The target is a STAS domain-containing protein from Bacteroidales.

Target sequence: MRIIRMRRVPFIDSTGIHNLTNLCRRSQKEKITVILSGVNPKVHATLVQADFYTLLGEENICPHINVALERAKEILEKKKVRKSSAKH

Starting antibody Fv, numbered sequentially along each chain: VH: QVQLVQSGAEVKKPGASVKLSCKASGYNSLNYYIHWVRQAPGQSLEWLGWIKFSDGVTQYSQKFQDRVTITRDTSARTSYMELSSLRSGDTAVYFCARQDLHVDTRALDYWGKGTLVTVSS VL: DIQMTQSPDSLAVSLGERATINCKSSQSLLDENEEDSVLAWYQQKPGQPPKVLIYWADTRMSGVPDRFSASGSGTDFTLTISSLQAADVAVYYCHQSLSSPVTFGQGTKVEIK

The two are predicted to dock like this:
Amino acid sequence: MRIIRMRRVPFIDSTGIHNLTNLCRRSQKEKITVILSGVNPKVHATLVQADFYTLLGEENICPHINVALERAKEILEKKKVRKSSAKH
Amino acid sequence: QVQLVQSGAEVKKPGASVKLSCKASGYNSLNYYIHWVRQAPGQSLEWLGWIKFSDGVTQYSQKFQDRVTITRDTSARTSYMELSSLRSGDTAVYFCARQDLHVDTRALDYWGKGTLVTVSS
Amino acid sequence: DIQMTQSPDSLAVSLGERATINCKSSQSLLDENEEDSVLAWYQQKPGQPPKVLIYWADTRMSGVPDRFSASGSGTDFTLTISSLQAADVAVYYCHQSLSSPVTFGQGTKVEIK
Repeated sequence: MRIIRMRRVPFIDSTGIHNLTNLCRRSQKEKITVILSGVNPKVHATLVQADFYTLLGEENICPHINVALERAKEILEKKKVRKSSAKH
Repeated sequence: QVQLVQSGAEVKKPGASVKLSCKASGYNSLNYYIHWVRQAPGQSLEWLGWIKFSDGVTQYSQKFQDRVTITRDTSARTSYMELSSLRSGDTAVYFCARQDLHVDTRALDYWGKGTLVTVSS
Repeated sequence: DIQMTQSPDSLAVSLGERATINCKSSQSLLDENEEDSVLAWYQQKPGQPPKVLIYWADTRMSGVPDRFSASGSGTDFTLTISSLQAADVAVYYCHQSLSSPVTFGQGTKVEIK
């Protein structure tokens, strides 16, 4: 599980998109969920153009840290339910 | 383009109910709040509540919680606001407005044109 | 409830001159986790819905002209129009969304002198 706080990121260029994309893909291969928090409208537009809804899922792009933490809690609760059901 | 289309003006008598609609178009996501906000003639903006479109969870202003119900129909991309036990003080323009949950603005970025509700005996 | 009080209630300003609007909240609007104030400014022209100009107390929405600026933190906030244009005749509202219920100031009407 990784929460990336982007509150202090005013814009993101092509190099930044490349690096973030690679981080997200590496995390996905390792089964680590990535959640973005605090994205401003300008950065959000760039992420949409770079197809981050497909890459991360829209529910993992959160407005602020409190929402991101609740999303992380949901993911952990899902893992507990799945493990319990699989023992059935 | 993002657009919120609201239902037409309503004239009601005291004690009646009104149900207003707000249809969203131009978004591919359900990850937003729809807020309902009213404005009496010559007055400020007054918040009624919001609904999270993806799961239907609501929050209401305590002032209105006994009289207001906000719902949504995800297939129609439409939110509804029902206000019961109407009185003359409920005469206002009723707006719906979007809060996008992918961005960190905590602001209402798109507004409908509003629906005038007139309550008169 | 967080009360939002604007001053003045109305303001007459000559074209090209500065207009200054204040907003005071009854409680701090600082979100300590984000280290910024949850305050927005809206413009409402006659017969139109409000339009957001500023979020997080000082950040302009995309497409808002540079003559609009805002500042403040905690409980005291200011919206400034550096050179008033005819298109800026409107009512301006401050808005807090830190806590429920969401509340607005009473509005400041800006007119040409």

Every structure and binding effect described here is a computational prediction, not a measurement.

The first design pairs V103W with D104F in CDR-H3, the third binding loop of VH. This form of the binder is predicted to grip the target less tightly than the start, which remains the current lead. Neither can be placed reliably on the target, so contacts cannot tell us why the two aromatic side chains hurt.

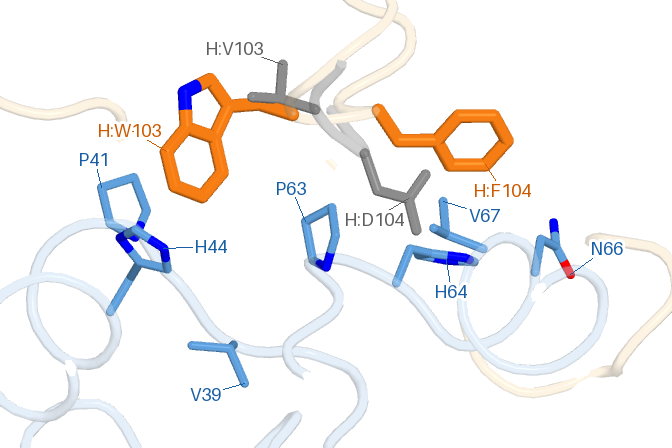
VH V103W and D104F near target Val39, Pro41, His44 and His64, with the old binder overlaid on the new pose (old side chains gray, new ones orange, target residues blue). The close-ups each come from a single predicted structure, whose polar contacts are dashed; only those that persist from model to model count as bonds in the text.

Next comes D31V, in CDR-L1 of VL. My guess, from the prediction, is that it weakens binding. It trades a negative charge for a small hydrophobic group, but there is still no trustworthy pose to interpret. The edit is dropped.

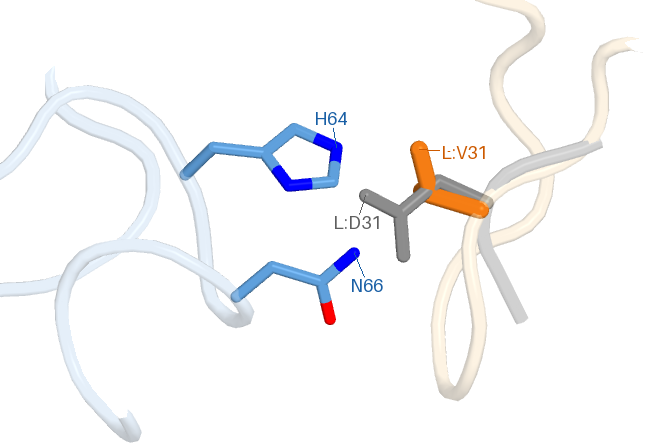
VL D31V near target His64 and Asn66, with the old binder overlaid on the new pose.

The third design combines VH D100H and H102N. Its predicted affinity, set against the current lead, comes out ahead, and a clear pose emerges. VH His100 rests against target His44. VH Asn102 lies against target Tyr53 and hydrogen-bonds to it, as well as to the backbone of target Glu58 and Ile61. An amide can both donate and accept hydrogen bonds, which probably suits this spot, though neither edit can claim the credit alone. Both carry forward.

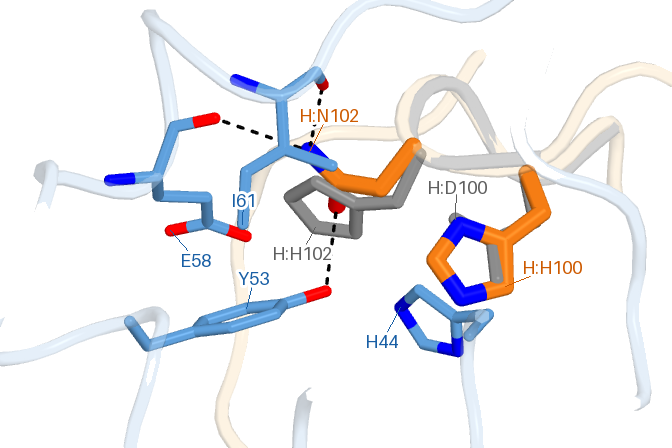
VH D100H and H102N with target His44, Tyr53, Glu58 and Ile61.

With VH V103S, the computed affinity trails that of the current lead by a wide margin. VH Val103 nestles against target Asn40, Pro41 and His44, whereas the serine variant has no dependable pose. Serine may simply be too small to fill that space. Valine stays.

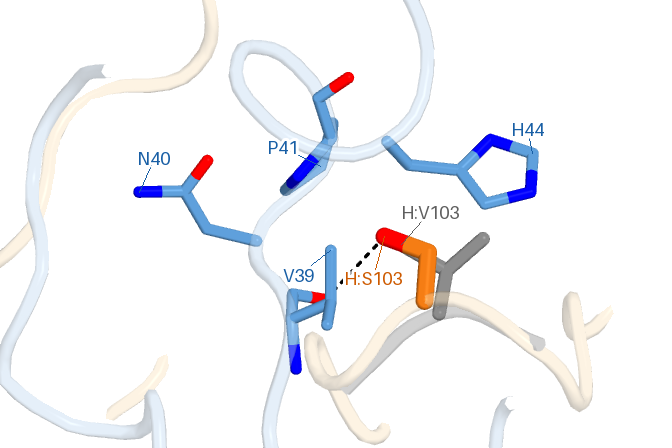
VH V103S beside target Val39, Asn40, Pro41 and His44.

The VH T105Y form is expected to grip the target about as tightly as the current lead. Threonine and tyrosine both lean on target Pro41, so the larger ring finds no new partner. Elsewhere, VH Asp104 shifts from target Pro63 to Val39 and Asn40, and VL Asp31 gains a hydrogen bond to target Asn66, with no clear net benefit. The lead keeps threonine.

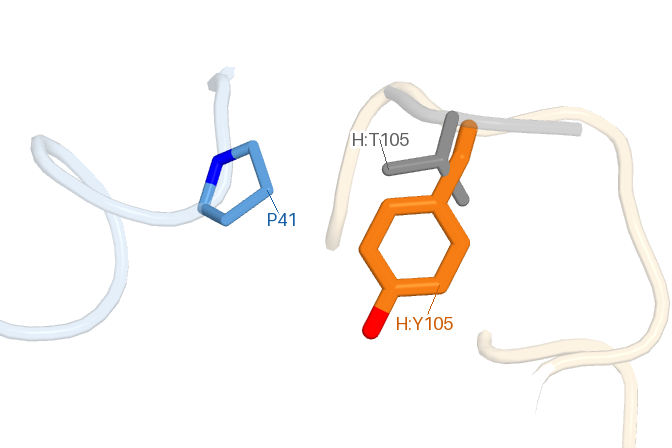
VH T105Y beside target Pro41.

For VH R106T, the prediction is stronger binding. Arginine lies against target His64, while the shorter threonine only grazes it. VH Asp104 again moves from target Pro63 to Val39 and Asn40, and VL Tyr55 leaves target Pro41. The same aspartate shift brought no net gain in the previous design, so the benefit may come from shedding a long, positive side chain. This becomes the current lead.

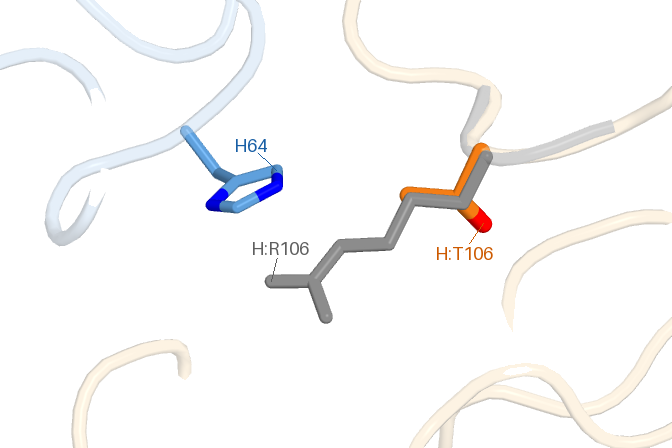
VH R106T beside target His64.

VL D31V now returns on this new background, and its modelled affinity comes out ahead of the current lead. Aspartate and valine alike only brush target Asn66, so direct contact explains little. Farther away, VH Asn102 gains packing against target Ile61, and VL Trp56 against target His64, suggesting a snugger overall fit. The edit is kept. It hurt the starting design, a reminder that an edit's value depends on the rest of the binder.

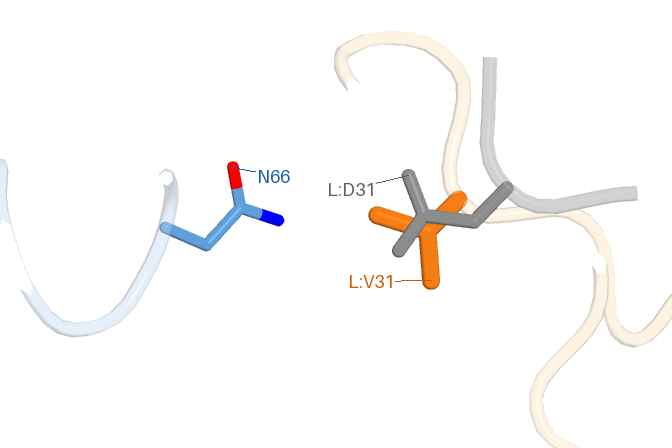
VL D31V beside target Asn66.

Together, VH V103I and VL N33Q confer a predicted affinity that trails the current lead. In VH, isoleucine touches target Pro41 and His44, where the lead's valine now touches only His44, and VH Asp104 gains a salt bridge to target Arg7. In VL, glutamine keeps the backbone hydrogen bond to target Arg5 but loses asparagine's packing against target Ile65 and its hydrogen bond to Asn66. Those losses may outweigh the gains, but the two edits cannot be separated here. Neither is kept.

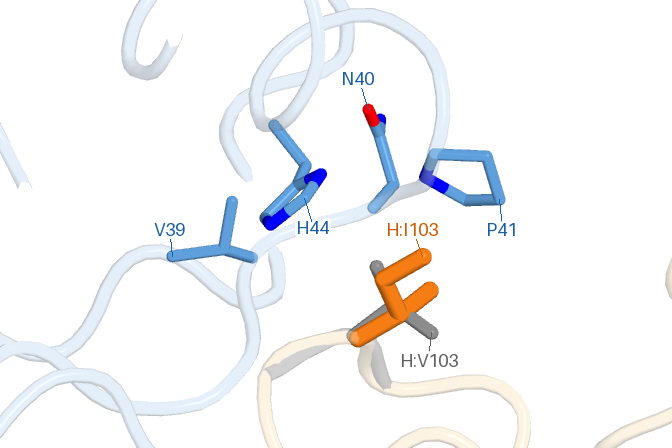
VH V103I with target Val39, Asn40, Pro41 and His44.

With S29V in CDR-H1 of VH, the binder is predicted to grip far less tightly. The serine hydrogen-bonds to target Glu58; valine has no hydroxyl and finds no lasting contact. Across the interface, VL Asn33 loses its hydrogen bond to target Asn66, and VL Glu34 loses its salt bridge to target Arg7 and its packing against His64. The serine, which stays, may help orient the whole Fv.

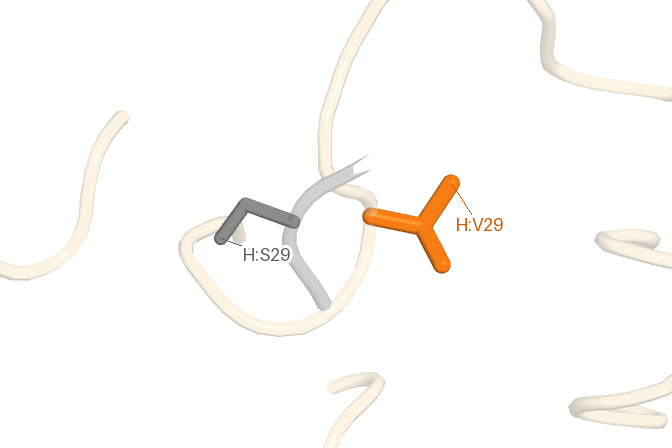
VH S29V, with the old binder overlaid on the new pose and no target residue close enough to draw.

My guess for VH N102D, going by the computed result, is that it weakens binding severely. Asparagine ties together target Tyr53, Glu58 and Ile61, but with aspartate the binder can no longer be placed reliably. The two side chains are nearly the same shape, so the likely trouble is chemical: a hydrogen-bond donor disappears and a negative charge arrives near target Glu58. The lead is unchanged.

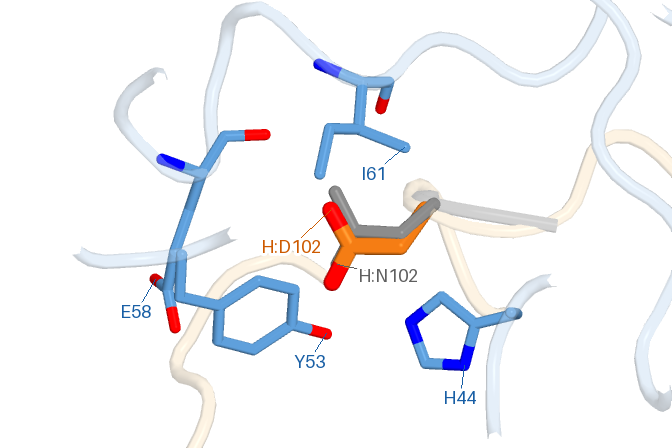
VH N102D overlaid on the earlier design's pose, with target His44, Tyr53, Glu58 and Ile61.

The predicted affinity of the VH S29Y variant, set against the current lead, comes out far behind. Tyrosine has a hydroxyl, but at the end of a bulky ring, and the bond to target Glu58 vanishes. So do the VL Asn33 bond to target Asn66 and the VL Glu34 bridge to target Arg7. New CDR-H3 contacts with target Pro41 and Pro63 do not compensate, and the edit is dropped.

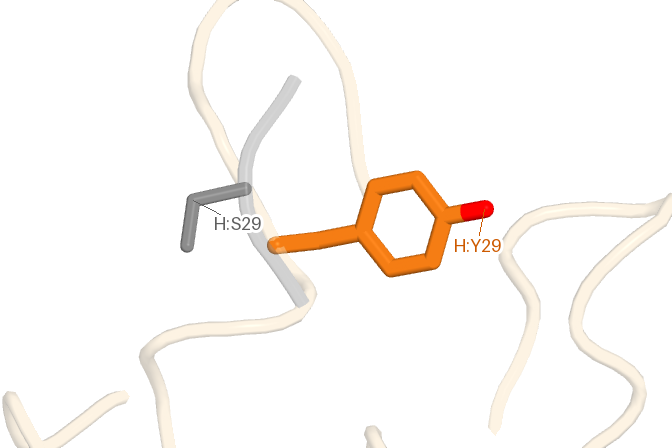
VH S29Y, with the old binder overlaid on the new pose and no target residue within drawing range.

VH S29T confers a modelled affinity far below that of the current lead. Threonine adds only a methyl group to serine, yet it too loses target Glu58, along with the same VL bonds to target Asn66 and Arg7. Fresh contacts from VL Val31 and Glu32 fail to make up for it. All three replacements are larger than serine, so this position seems to need a hydroxyl with very little bulk around it. Serine is retained.

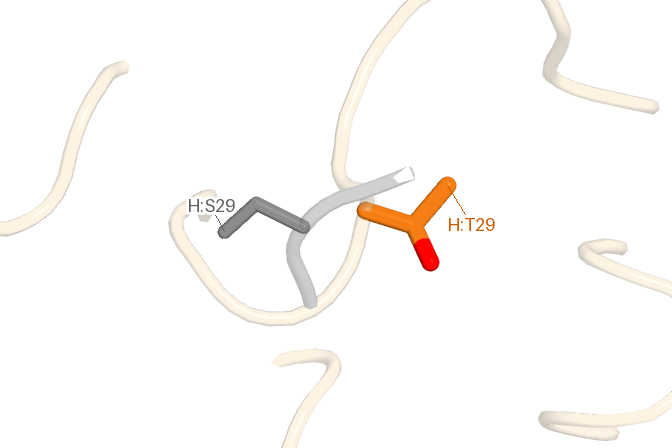
VH S29T, with the old binder overlaid on the new pose and no target residue near enough to show.

The VH V103N form is predicted to grip about as tightly as the current lead. Asparagine keeps valine's contact with target His44 and also reaches Pro41. Given how poorly serine fared here, size appears to matter more than hydrophobicity. The lead keeps valine.

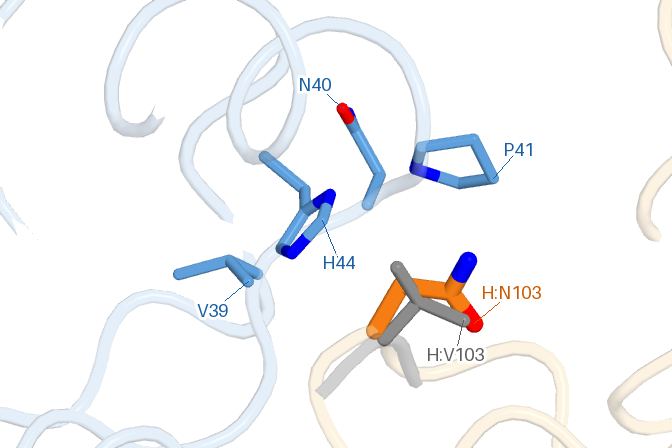
VH V103N with target Val39, Asn40, Pro41 and His44.

VL N33L is expected to strengthen binding. Leucine gives up the hydrogen bond to target Asn66 but keeps the backbone bond to target Arg5 and the packing against Ile65. A hydrophobic side chain is plausibly a better partner for that isoleucine, a contact that glutamine lost in the earlier paired design. This becomes the current lead.

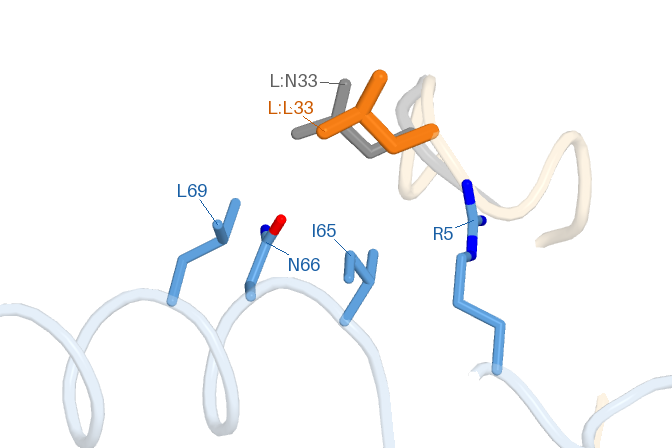
VL N33L with target Arg5, Ile65, Asn66 and Leu69.

With VH N102Q and VL E34D together, computed affinity comes out far behind the current lead. The longer VH glutamine hydrogen-bonds to target His44 but loses Tyr53 and the bond to the Ile61 backbone. The shorter VL aspartate keeps the salt bridge to target Arg5 but loses Arg7 and His64. VH Ser29 also lets go of target Glu58, and new salt bridges elsewhere do not rescue the design. Side-chain length probably matters, though either edit could be responsible. Both are dropped.

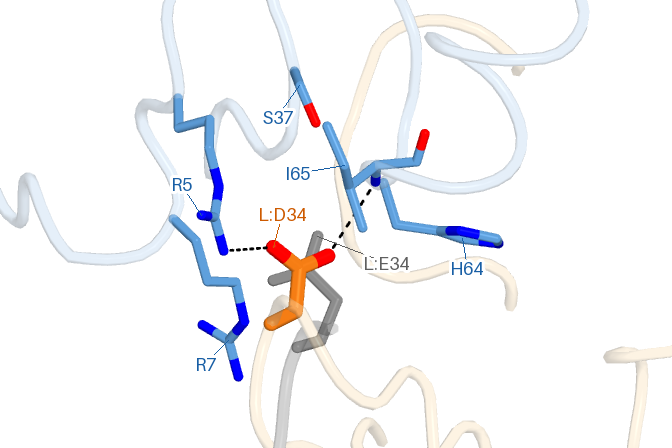
VL E34D with target Arg5, Arg7, Ser37, His64 and Ile65.

The best design overall carries VH D100H, H102N and R106T with VL D31V and N33L. It has a confidently modelled interface and is predicted to bind far better than the start.

Final sequence: VH: QVQLVQSGAEVKKPGASVKLSCKASGYNSLNYYIHWVRQAPGQSLEWLGWIKFSDGVTQYSQKFQDRVTITRDTSARTSYMELSSLRSGDTAVYFCARQHLNVDTTALDYWGKGTLVTVSS VL: DIQMTQSPDSLAVSLGERATINCKSSQSLLVELEEDSVLAWYQQKPGQPPKVLIYWADTRMSGVPDRFSASGSGTDFTLTISSLQAADVAVYYCHQSLSSPVTFGQGTKVEIK

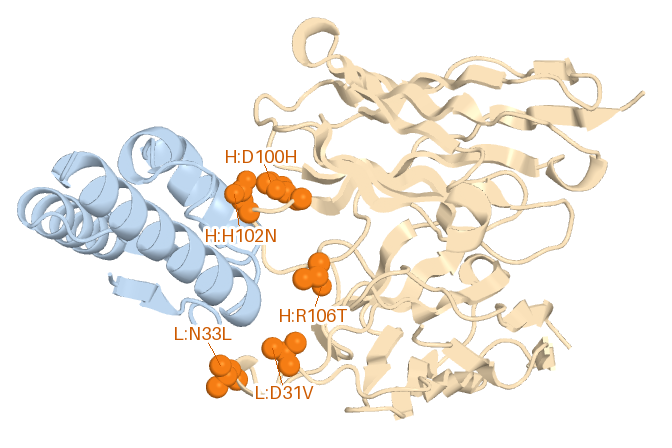
The final complex, with the target pale blue, the binder pale orange and side chains that differ from the start as orange spheres.

For this target, the predictions favor precise polar contacts from VH: a small serine at 29 for target Glu58, and a neutral asparagine at 102 for target Tyr53 and the nearby backbone. VH 103 does well with a medium-sized side chain against target Pro41 and His44, while VH Asp104 and Thr105 cover target Gly38 through Pro41. From VL, they favor hydrophobic leucine at 33 against target Ile65, acidic Glu34 for target Arg5 and Arg7 with Asp36 in support, and Trp56 against target Arg7 and His64. Once the pose is established, modest uncharged residues suit the fringe positions VH 106 and VL 31.

The same predictions argue against extra bulk at VH 29, a negative charge at VH 102 and shrinking VH 103 to serine. With less certainty, because those edits came in pairs, they also disfavor large aromatics at VH 103 and 104, a longer amide at VH 102 and a shorter acid at VL 34.